User: Which surface does this minibinder cover on its target, a thioredoxin family protein from Gemmatimonadota?

Target: MTLDFPALWARAVPWPRYLRADMDHYELWRGVYEHAQAPPWAVDGFTASLARRLLVLAADWCGDASNTVPVLARLAELVPGMELRVLERDEFPEVMDRYLINGSRSIPIVIALDARFHELGHWGPRPAALQAWVLANKAMIPSPQRYAYARKWYAKDKGETTLWEVLYSVNSQQ

Starting binder: MLSKRSEAIFLAFKIYKIIQEKLVESGSYEISPDDKVLSNAYKIIKEGLSIVSKNPDNDEILDKVLEKLEKALEELEKS

The two are predicted to dock like this:
């Protein structure tokens, strides 16, 4: 079944309303957003692309979402006509089940849509190099230490790999 | 026949993919400023993407971007 993106978009939470003081890990979400800088190469690349809607499947407890979605939200603010909205994973199983990663309900999933709601590409749950690290180490390194590594990795990356990979997904499927 | 703009974008993403493969193969998972080949290639594709996006029909500028991208690719493939 093809997803009804106009209907899903209408139900999705616009970014300014999603960032709430009562969400899990609010200070991390807020801090990443406040410090996010969408560099000129990313703003220029997305502006030149067909992408105008970022529909994101996420949950506030997710560490990868808290480190990536606010960066994309900042980008969307700087690209004319672009908007980011969030779908709560557990409220939209029909969407989650269309974007499984190796059979897993991994989040975030970023779905890039054009101005007419056609899917240009999708991305997630994390940058490829970080994902490779997680897969190589998850059997030997406990979750708290992996989360700490990931947070440092995102801090050093400053969102640039996330921006590259989402932009790649937008351009590679056209 | 790809336009010069499309060729430059494709080459920039090809270089990006090679950078990611090398990070995984080396076990570093992130670009070190001390790795001059990787850090330079990354700088070149970021600058190139911005230039291409702003100058989609300027053949002289696009030729220069393509030359820098090809040189960066050559350096990556030697390492």
């Amino acid at each position: 079944m093809t997803l009804d993106f106009p209907a899903l978009w209408a139900r999705a939470v616009p970014w300014p309303r999603y960032l709430r003081a009562d969400m899990d890990h609010y200070e991390l979400w807020r801090g990443v957003y406040e410090h996010a800088q969408a560099p000129p190469w990313a703003v220029d690349g997305f502006t030149a692309s067909l992408a105008r809607r970022l529909l994101v499947l996420a949950a506030d407890w997710c560490g990868d979402a808290s480190n990536t979605v606010p960066v994309l939200a900042r980008l969307a603010e700087l690209v004319p006509g672009m908007e980011l909205r969030v779908l709560e994973r557990d409220e939209f199983p029909e969407v989650m089940d269309r974007y499984l990663i190796n059979g897993s309900r991994s989040i975030p999933i970023v779905i890039a849509l054009d101005a007419r709601f056609h899917e240009l590409g999708h991305w997630g749950p994390r940058p490829a190099a970080l994902q490779a690290w997680v897969l190589a180490n998850k059997a030997m390194i406990p979750s708290p230490q992996r989360y700490a590594y990931a947070r440092k990795w995102y801090a050093k990356d400053k969102g640039e790999t996330t921006l590259w990979e989402v932009l790649y997904s937008v351009n590679s499927q056209q | 026949m790809l336009s010069k703009r499309s060729e430059a974008i494709f080459l920039a993403f090809k270089i990006y993919k090679i950078i990611q493969e090398k990070l995984v193969e080396s076990g570093s998972y992130e670009i070190s400023p001390d790795d001059k080949v990787l850090s330079n290639a990354y700088k070149i594709i970021k600058e190139g993407l911005s230039i291409v996006s702003k100058n989609p029909d300027n053949d002289e500028i696009l030729d220069k971007v393509l030359e820098k991208l090809e040189k960066a690719l050559e350096e990556l493939e030697k390492s």

Expert: Two binder helices and a loop cover a helical surface, where the target's aromatic W41, W133, W153, W164 and Y168 lie among its charged D44, K156, E160 and E165. All structures and binding outcomes here are computed, not measured.

User: The start is our working design. Following F13H and E30L, how does binding compare?

Expert: It is predicted to be far worse. Binder F13, in helix 1, originally rests against target W164, L167, Y168 and N171, while loop residue E30 pairs with target K156. Histidine is more polar and leucine uncharged, but the variant has no reliable placement to show which matters.

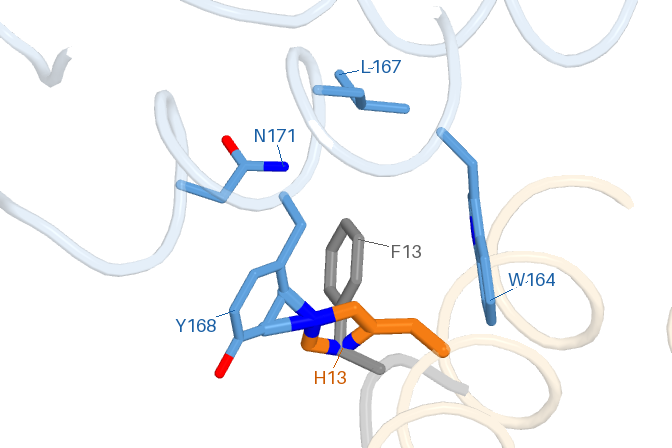
F13H beside target W164, L167, Y168 and N171, with the old side chain gray, the new orange and target residues blue. In every panel, a dashed line is a polar contact in that particular model; the description keeps to bonds found in a majority of the models.

User: Is F13M with Q20M and Y42F an upgrade?

Expert: No, a large predicted downgrade. M13 keeps target W164 and L167 but loses Y168 and N171, and M20 only grazes target E165. In helix 2, F42 lacks the hydroxyl that bonds to target E160. Binder K54 also loses its salt bridge to target D44.

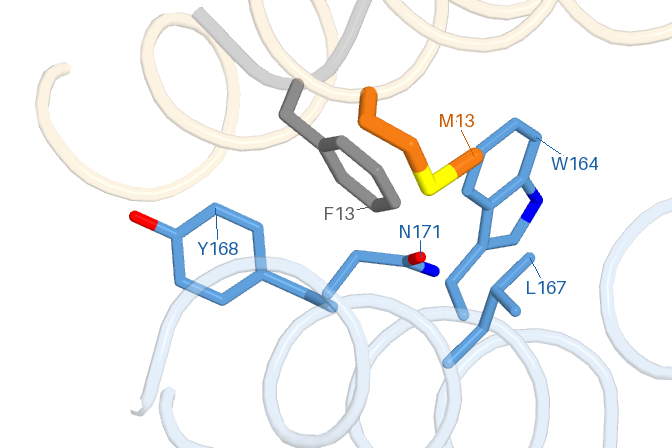
F13M beside target W164, L167, Y168 and N171.

User: Is the K17E, E30S, I45F variant worse at binding?

Expert: Yes, much worse in the prediction. These mutations reverse a charge near target Y168, remove the partner of target K156 and add bulk against target W164. Where the variant would sit is uncertain.

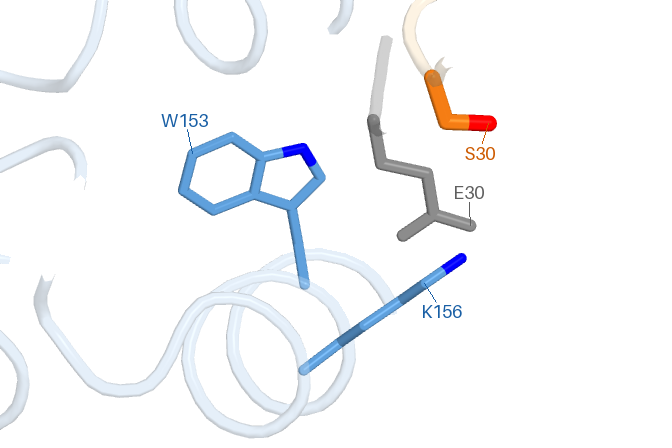
E30S beside target W153 and K156.

User: True or false: with E30Y, K46R and K54Y, binding falls short of the working design.

Expert: True, by a wide predicted margin. The original residues form salt bridges with target K156, E160 and D44 respectively. Removing two of those charges may hurt, though no dependable complex emerges to confirm it.

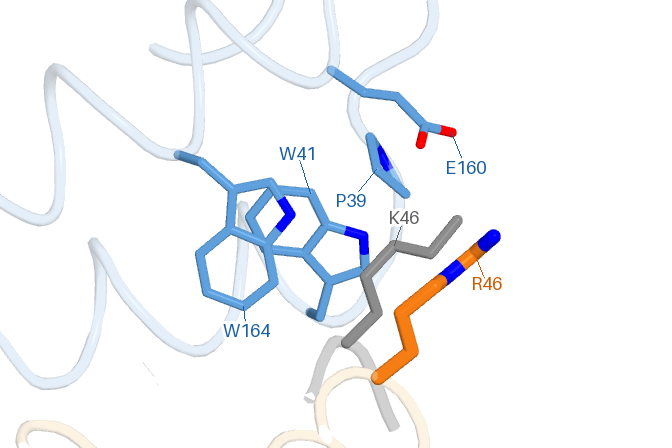
K46R beside target W41, E160 and W164.

User: Where does Y16F with K17F and I45A land?

Expert: Above the working design in predicted binding, so all three carry forward. F17 lies against target W164 and Y168, where lysine only brushes Y168. F16 keeps target W164 but gives up a hydrogen bond to E165. Binder positions 42, 45 and 49 lose contact with target W164, and 49 also with W41. The new aromatic packing may outweigh these losses, but no mutation is tested alone.

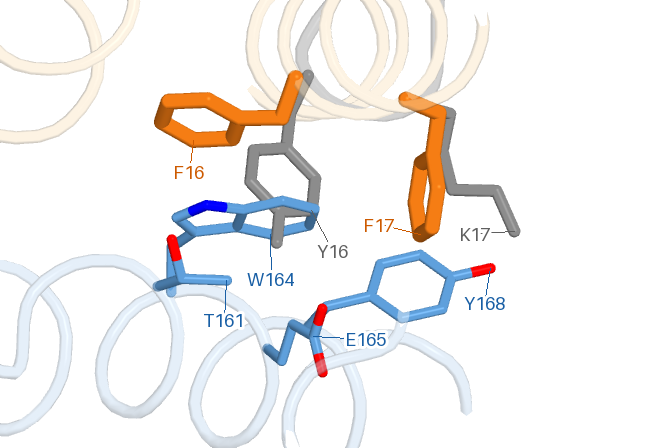
Y16F and K17F beside target W164, E165 and Y168.

User: After E30L and I51T, how does the binder compare?

Expert: It is expected to bind better, and both mutations stay. L30 trades the salt bridge to target K156 for packing against W153, K156 and D157. Binder position 51 makes no lasting contact either way, so leucine covering the tryptophan is a plausible, unproven explanation. It also casts suspicion on F13H in the first step.

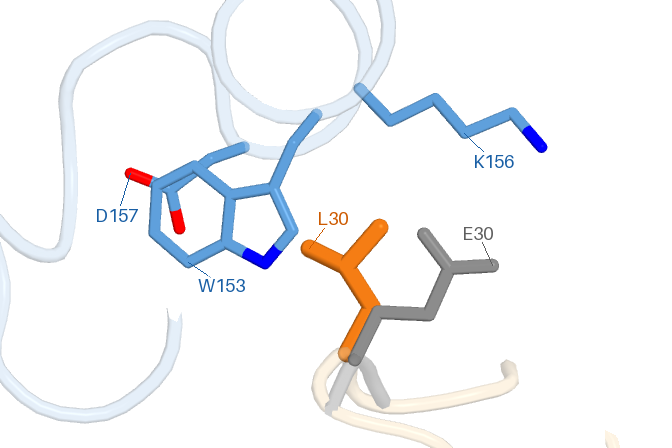
E30L beside target W153, K156 and D157.

User: Do L30M, Y42H and K46F make an upgrade?

Expert: No, a steep computed downgrade, with no trustworthy placement. Binder Y42 and K46 both bond to target E160 in the working design, and phenylalanine cannot replace lysine's charge. Methionine also alters the loop's patch against target W153.

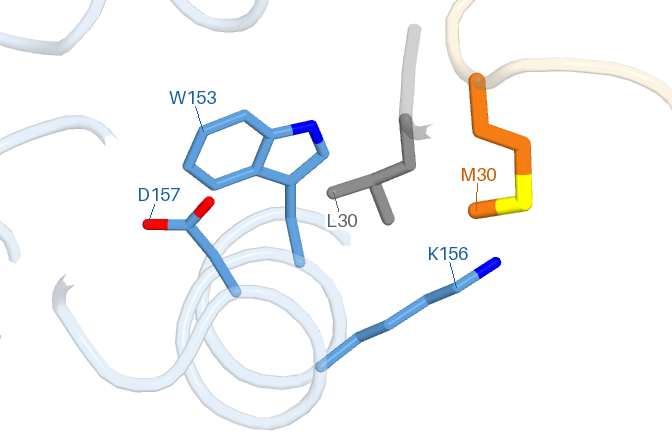
L30M beside target W153, K156 and D157.

User: Is F17L with Y29A worse?

Expert: Yes, far worse as modelled. L17 still reaches target W164 and Y168. A29 keeps the backbone hydrogen bond to target W153 and packs there, but loses A132 and W133. Losing the loop's ring probably costs more than binder Q20 gains by reaching target A128 and E165.

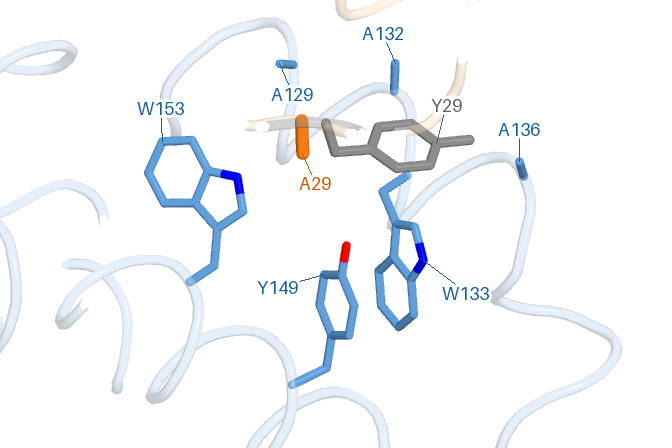
Y29A beside target A132, W133 and W153.

User: True or false: F13M, F16L and S50D weaken binding.

Expert: True, greatly, according to the prediction. The binder sits differently: M13 moves from the target's W164 patch to A129, L16 leaves target W164, and D50 loses serine's contacts with target W41 and D44. Lost rings and repulsion between the aspartates could both contribute.

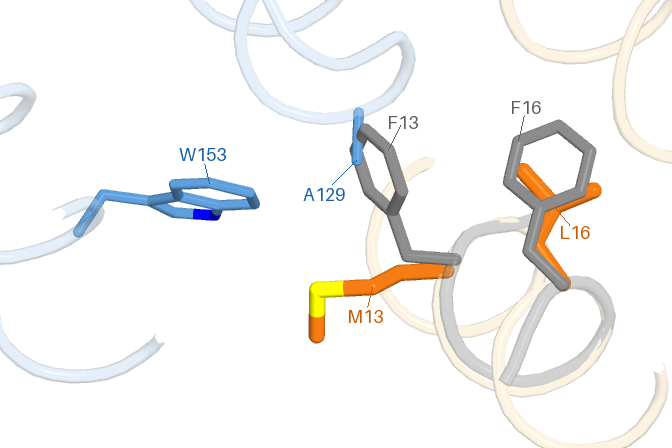
F13M and F16L with target A129 and W153, the old binder overlaid on the new pose.

User: Where does F13L with Y29E land?

Expert: Far below the working design in computed binding. L13 holds target L167 and Y168 but not W164. E29 abandons target A132, W133 and W153 to bond with Y149 and K156. The binder shifts, gaining contacts through F10 and L49 while L30 loses its packing.

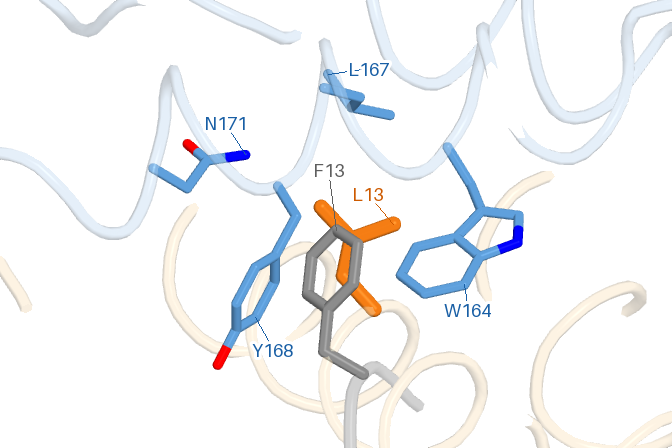
F13L beside target W164, L167 and Y168.

User: Following Q20R and Y29D, how does binding compare?

Expert: It is predicted to be much worse, and the bound arrangement is unclear. Arginine adds charge where binder Q20 only skims the target, and aspartate seems a poor substitute for a ring against target A132 and W133.

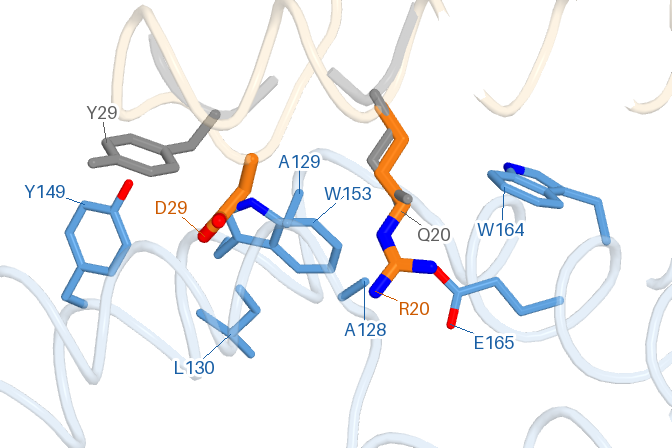
Y29D and Q20R with target A129, W153 and E165, the variant overlaid on the earlier pose.

User: Is F16M with L30E and K46R an upgrade?

Expert: No, a major predicted downgrade. M16 still meets target W164, and R46 preserves the contacts with target W41 and E160. E30, however, merely grazes target K156, making the loss of leucine's packing the most visible suspect.

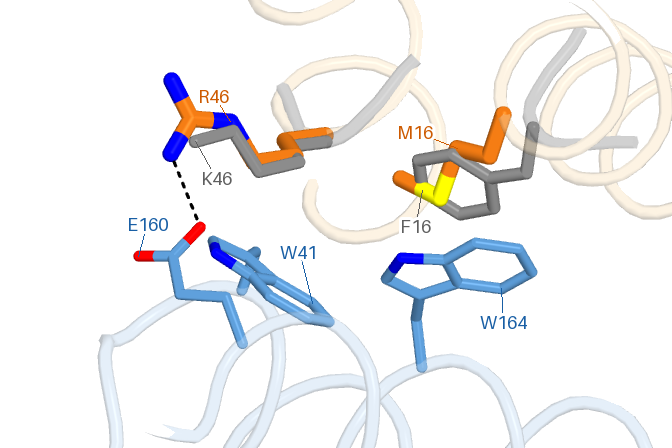
K46R and F16M beside target W41, E160 and W164.

User: Is the F17M, Y29L variant worse?

Expert: Yes, modelled binding drops sharply. M17 loses target Y168 and scarcely reaches W164, L29 finds no stable contact, and binder S50 stops packing against target D44. Hydrophobicity alone apparently cannot replace these two rings together.

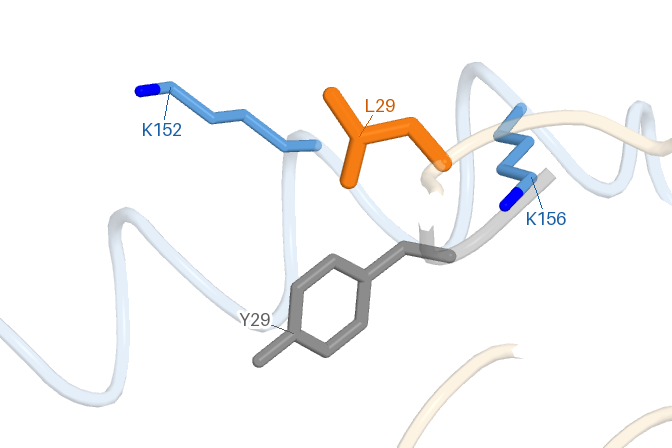
Y29L with target K152 and K156, the old binder overlaid on the new pose.

User: True or false: with F16I and Q20F, the binder no longer binds as well.

Expert: True, it is expected to bind far less well. Branched isoleucine may fit target W164 poorly, or F20 may crowd the space near target A128 and A129. Without a credible complex, both remain guesses.

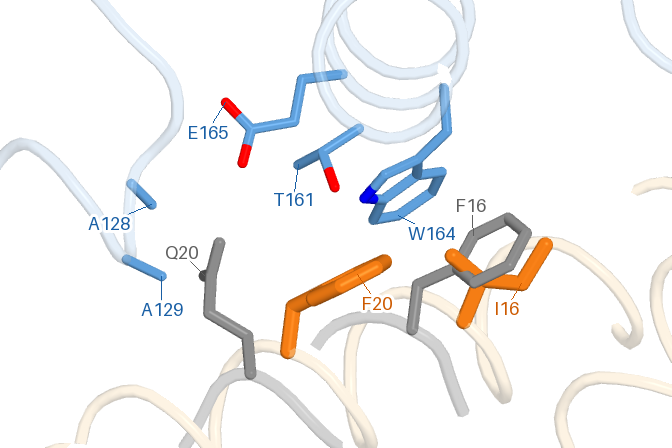
Q20F and F16I beside target A128, A129 and W164.

User: Where does A12L with Y42L and K54R land?

Expert: Higher in predicted binding, becoming the working design. L12 reaches target W164, which alanine does not, and L42 exchanges a hydrogen bond to target E160 for contact with that same tryptophan. R54 restores the salt bridge to target D44. Binder F16 gains target T161 and E165, and binder A45 meets target W164 as F17 leaves it. Enclosing the tryptophan and pairing the charge may both help.

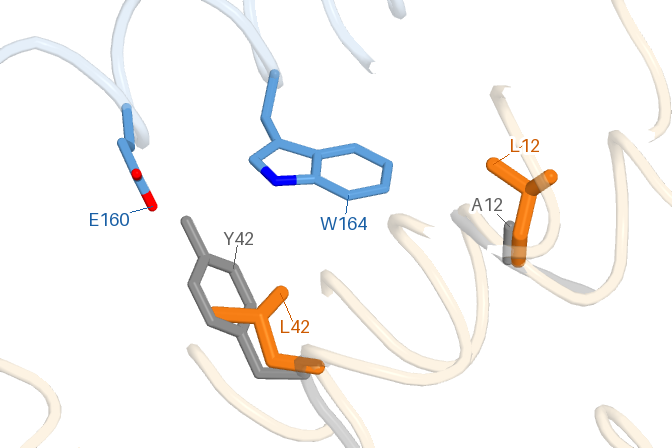
Y42L and A12L beside target E160 and W164.

User: After Y29K, A45Y and K46L, how does it compare?

Expert: Predicted binding is far worse, with no settled placement. This step removes the ring against target W133 and the charge paired with target E160, while tyrosine may crowd target W164.

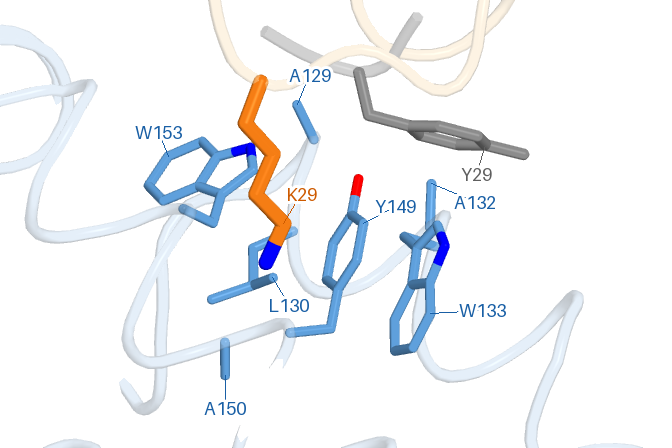
Y29K with target A132, W133 and W153, the variant overlaid on the earlier pose.

User: Is L12E with S53E an upgrade?

Expert: No, a large computed downgrade. E12 loses leucine's contact with target W164. E53 touches target D44 and A48 but lacks serine's hydrogen bond to the D44 backbone. Extra negative charge probably suits neither spot.

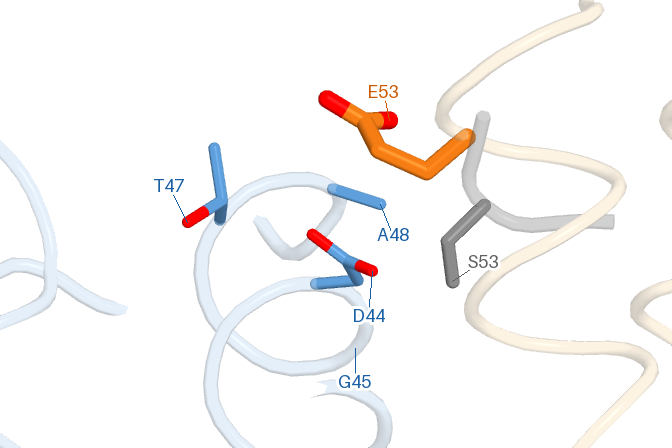
S53E beside target D44 and A48.

User: Is F16N with L42V worse?

Expert: Yes, predicted binding is worse. N16 keeps target W164 but loses T161 and E165, and the shorter V42 no longer reaches target W164. Binder F17 and V24 lose target Y168 and A129 respectively, although F13 gains target N171. The smaller side chains likely leave the interface underfilled.

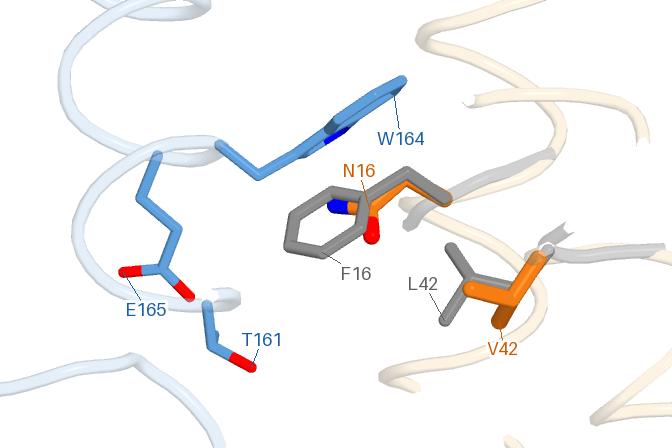
F16N and L42V beside target T161, W164 and E165.

User: Which design is best overall?

Expert: The one carrying A12L, Y16F, K17F, E30L, Y42L, I45A, I51T and K54R, predicted to bind far better than the start.

Final binder: MLSKRSEAIFLLFKIFFIIQEKLVESGSYLISPDDKVLSNALKIAKEGLSTVSRNPDNDEILDKVLEKLEKALEELEKS

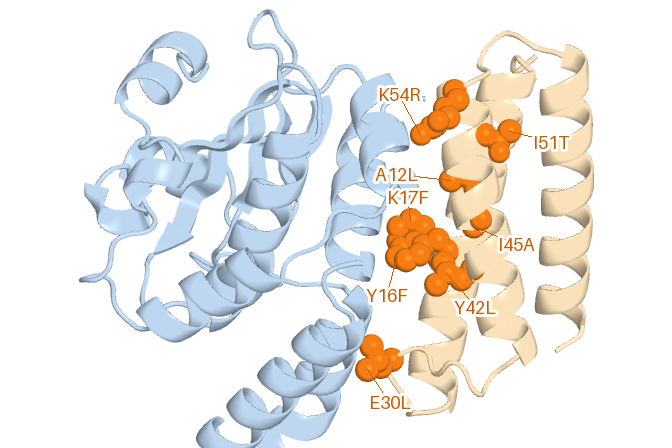
The final complex, with target pale blue, binder pale orange and side chains that differ from the start as orange spheres.

User: What does this target want from a binder?

Expert: The predictions favor a hydrophobic shell around target W164, L167 and Y168: phenylalanines at binder positions 13, 16 and 17, leucines at 12, 42 and 49, and a small alanine at 45. In the loop, they favor Y29 against target A132 and W133, and L30 against target W153. Along helix 2, binder K46 pairs with target E160, while S50, S53 and R54 bond to target D44.

Because the mutations come in groups, individual preferences are inferences. The predictions argue against replacing the rings at binder positions 13, 16 and 29, removing the positive charge at 46, and placing acids against the target's tryptophans or beside its D44.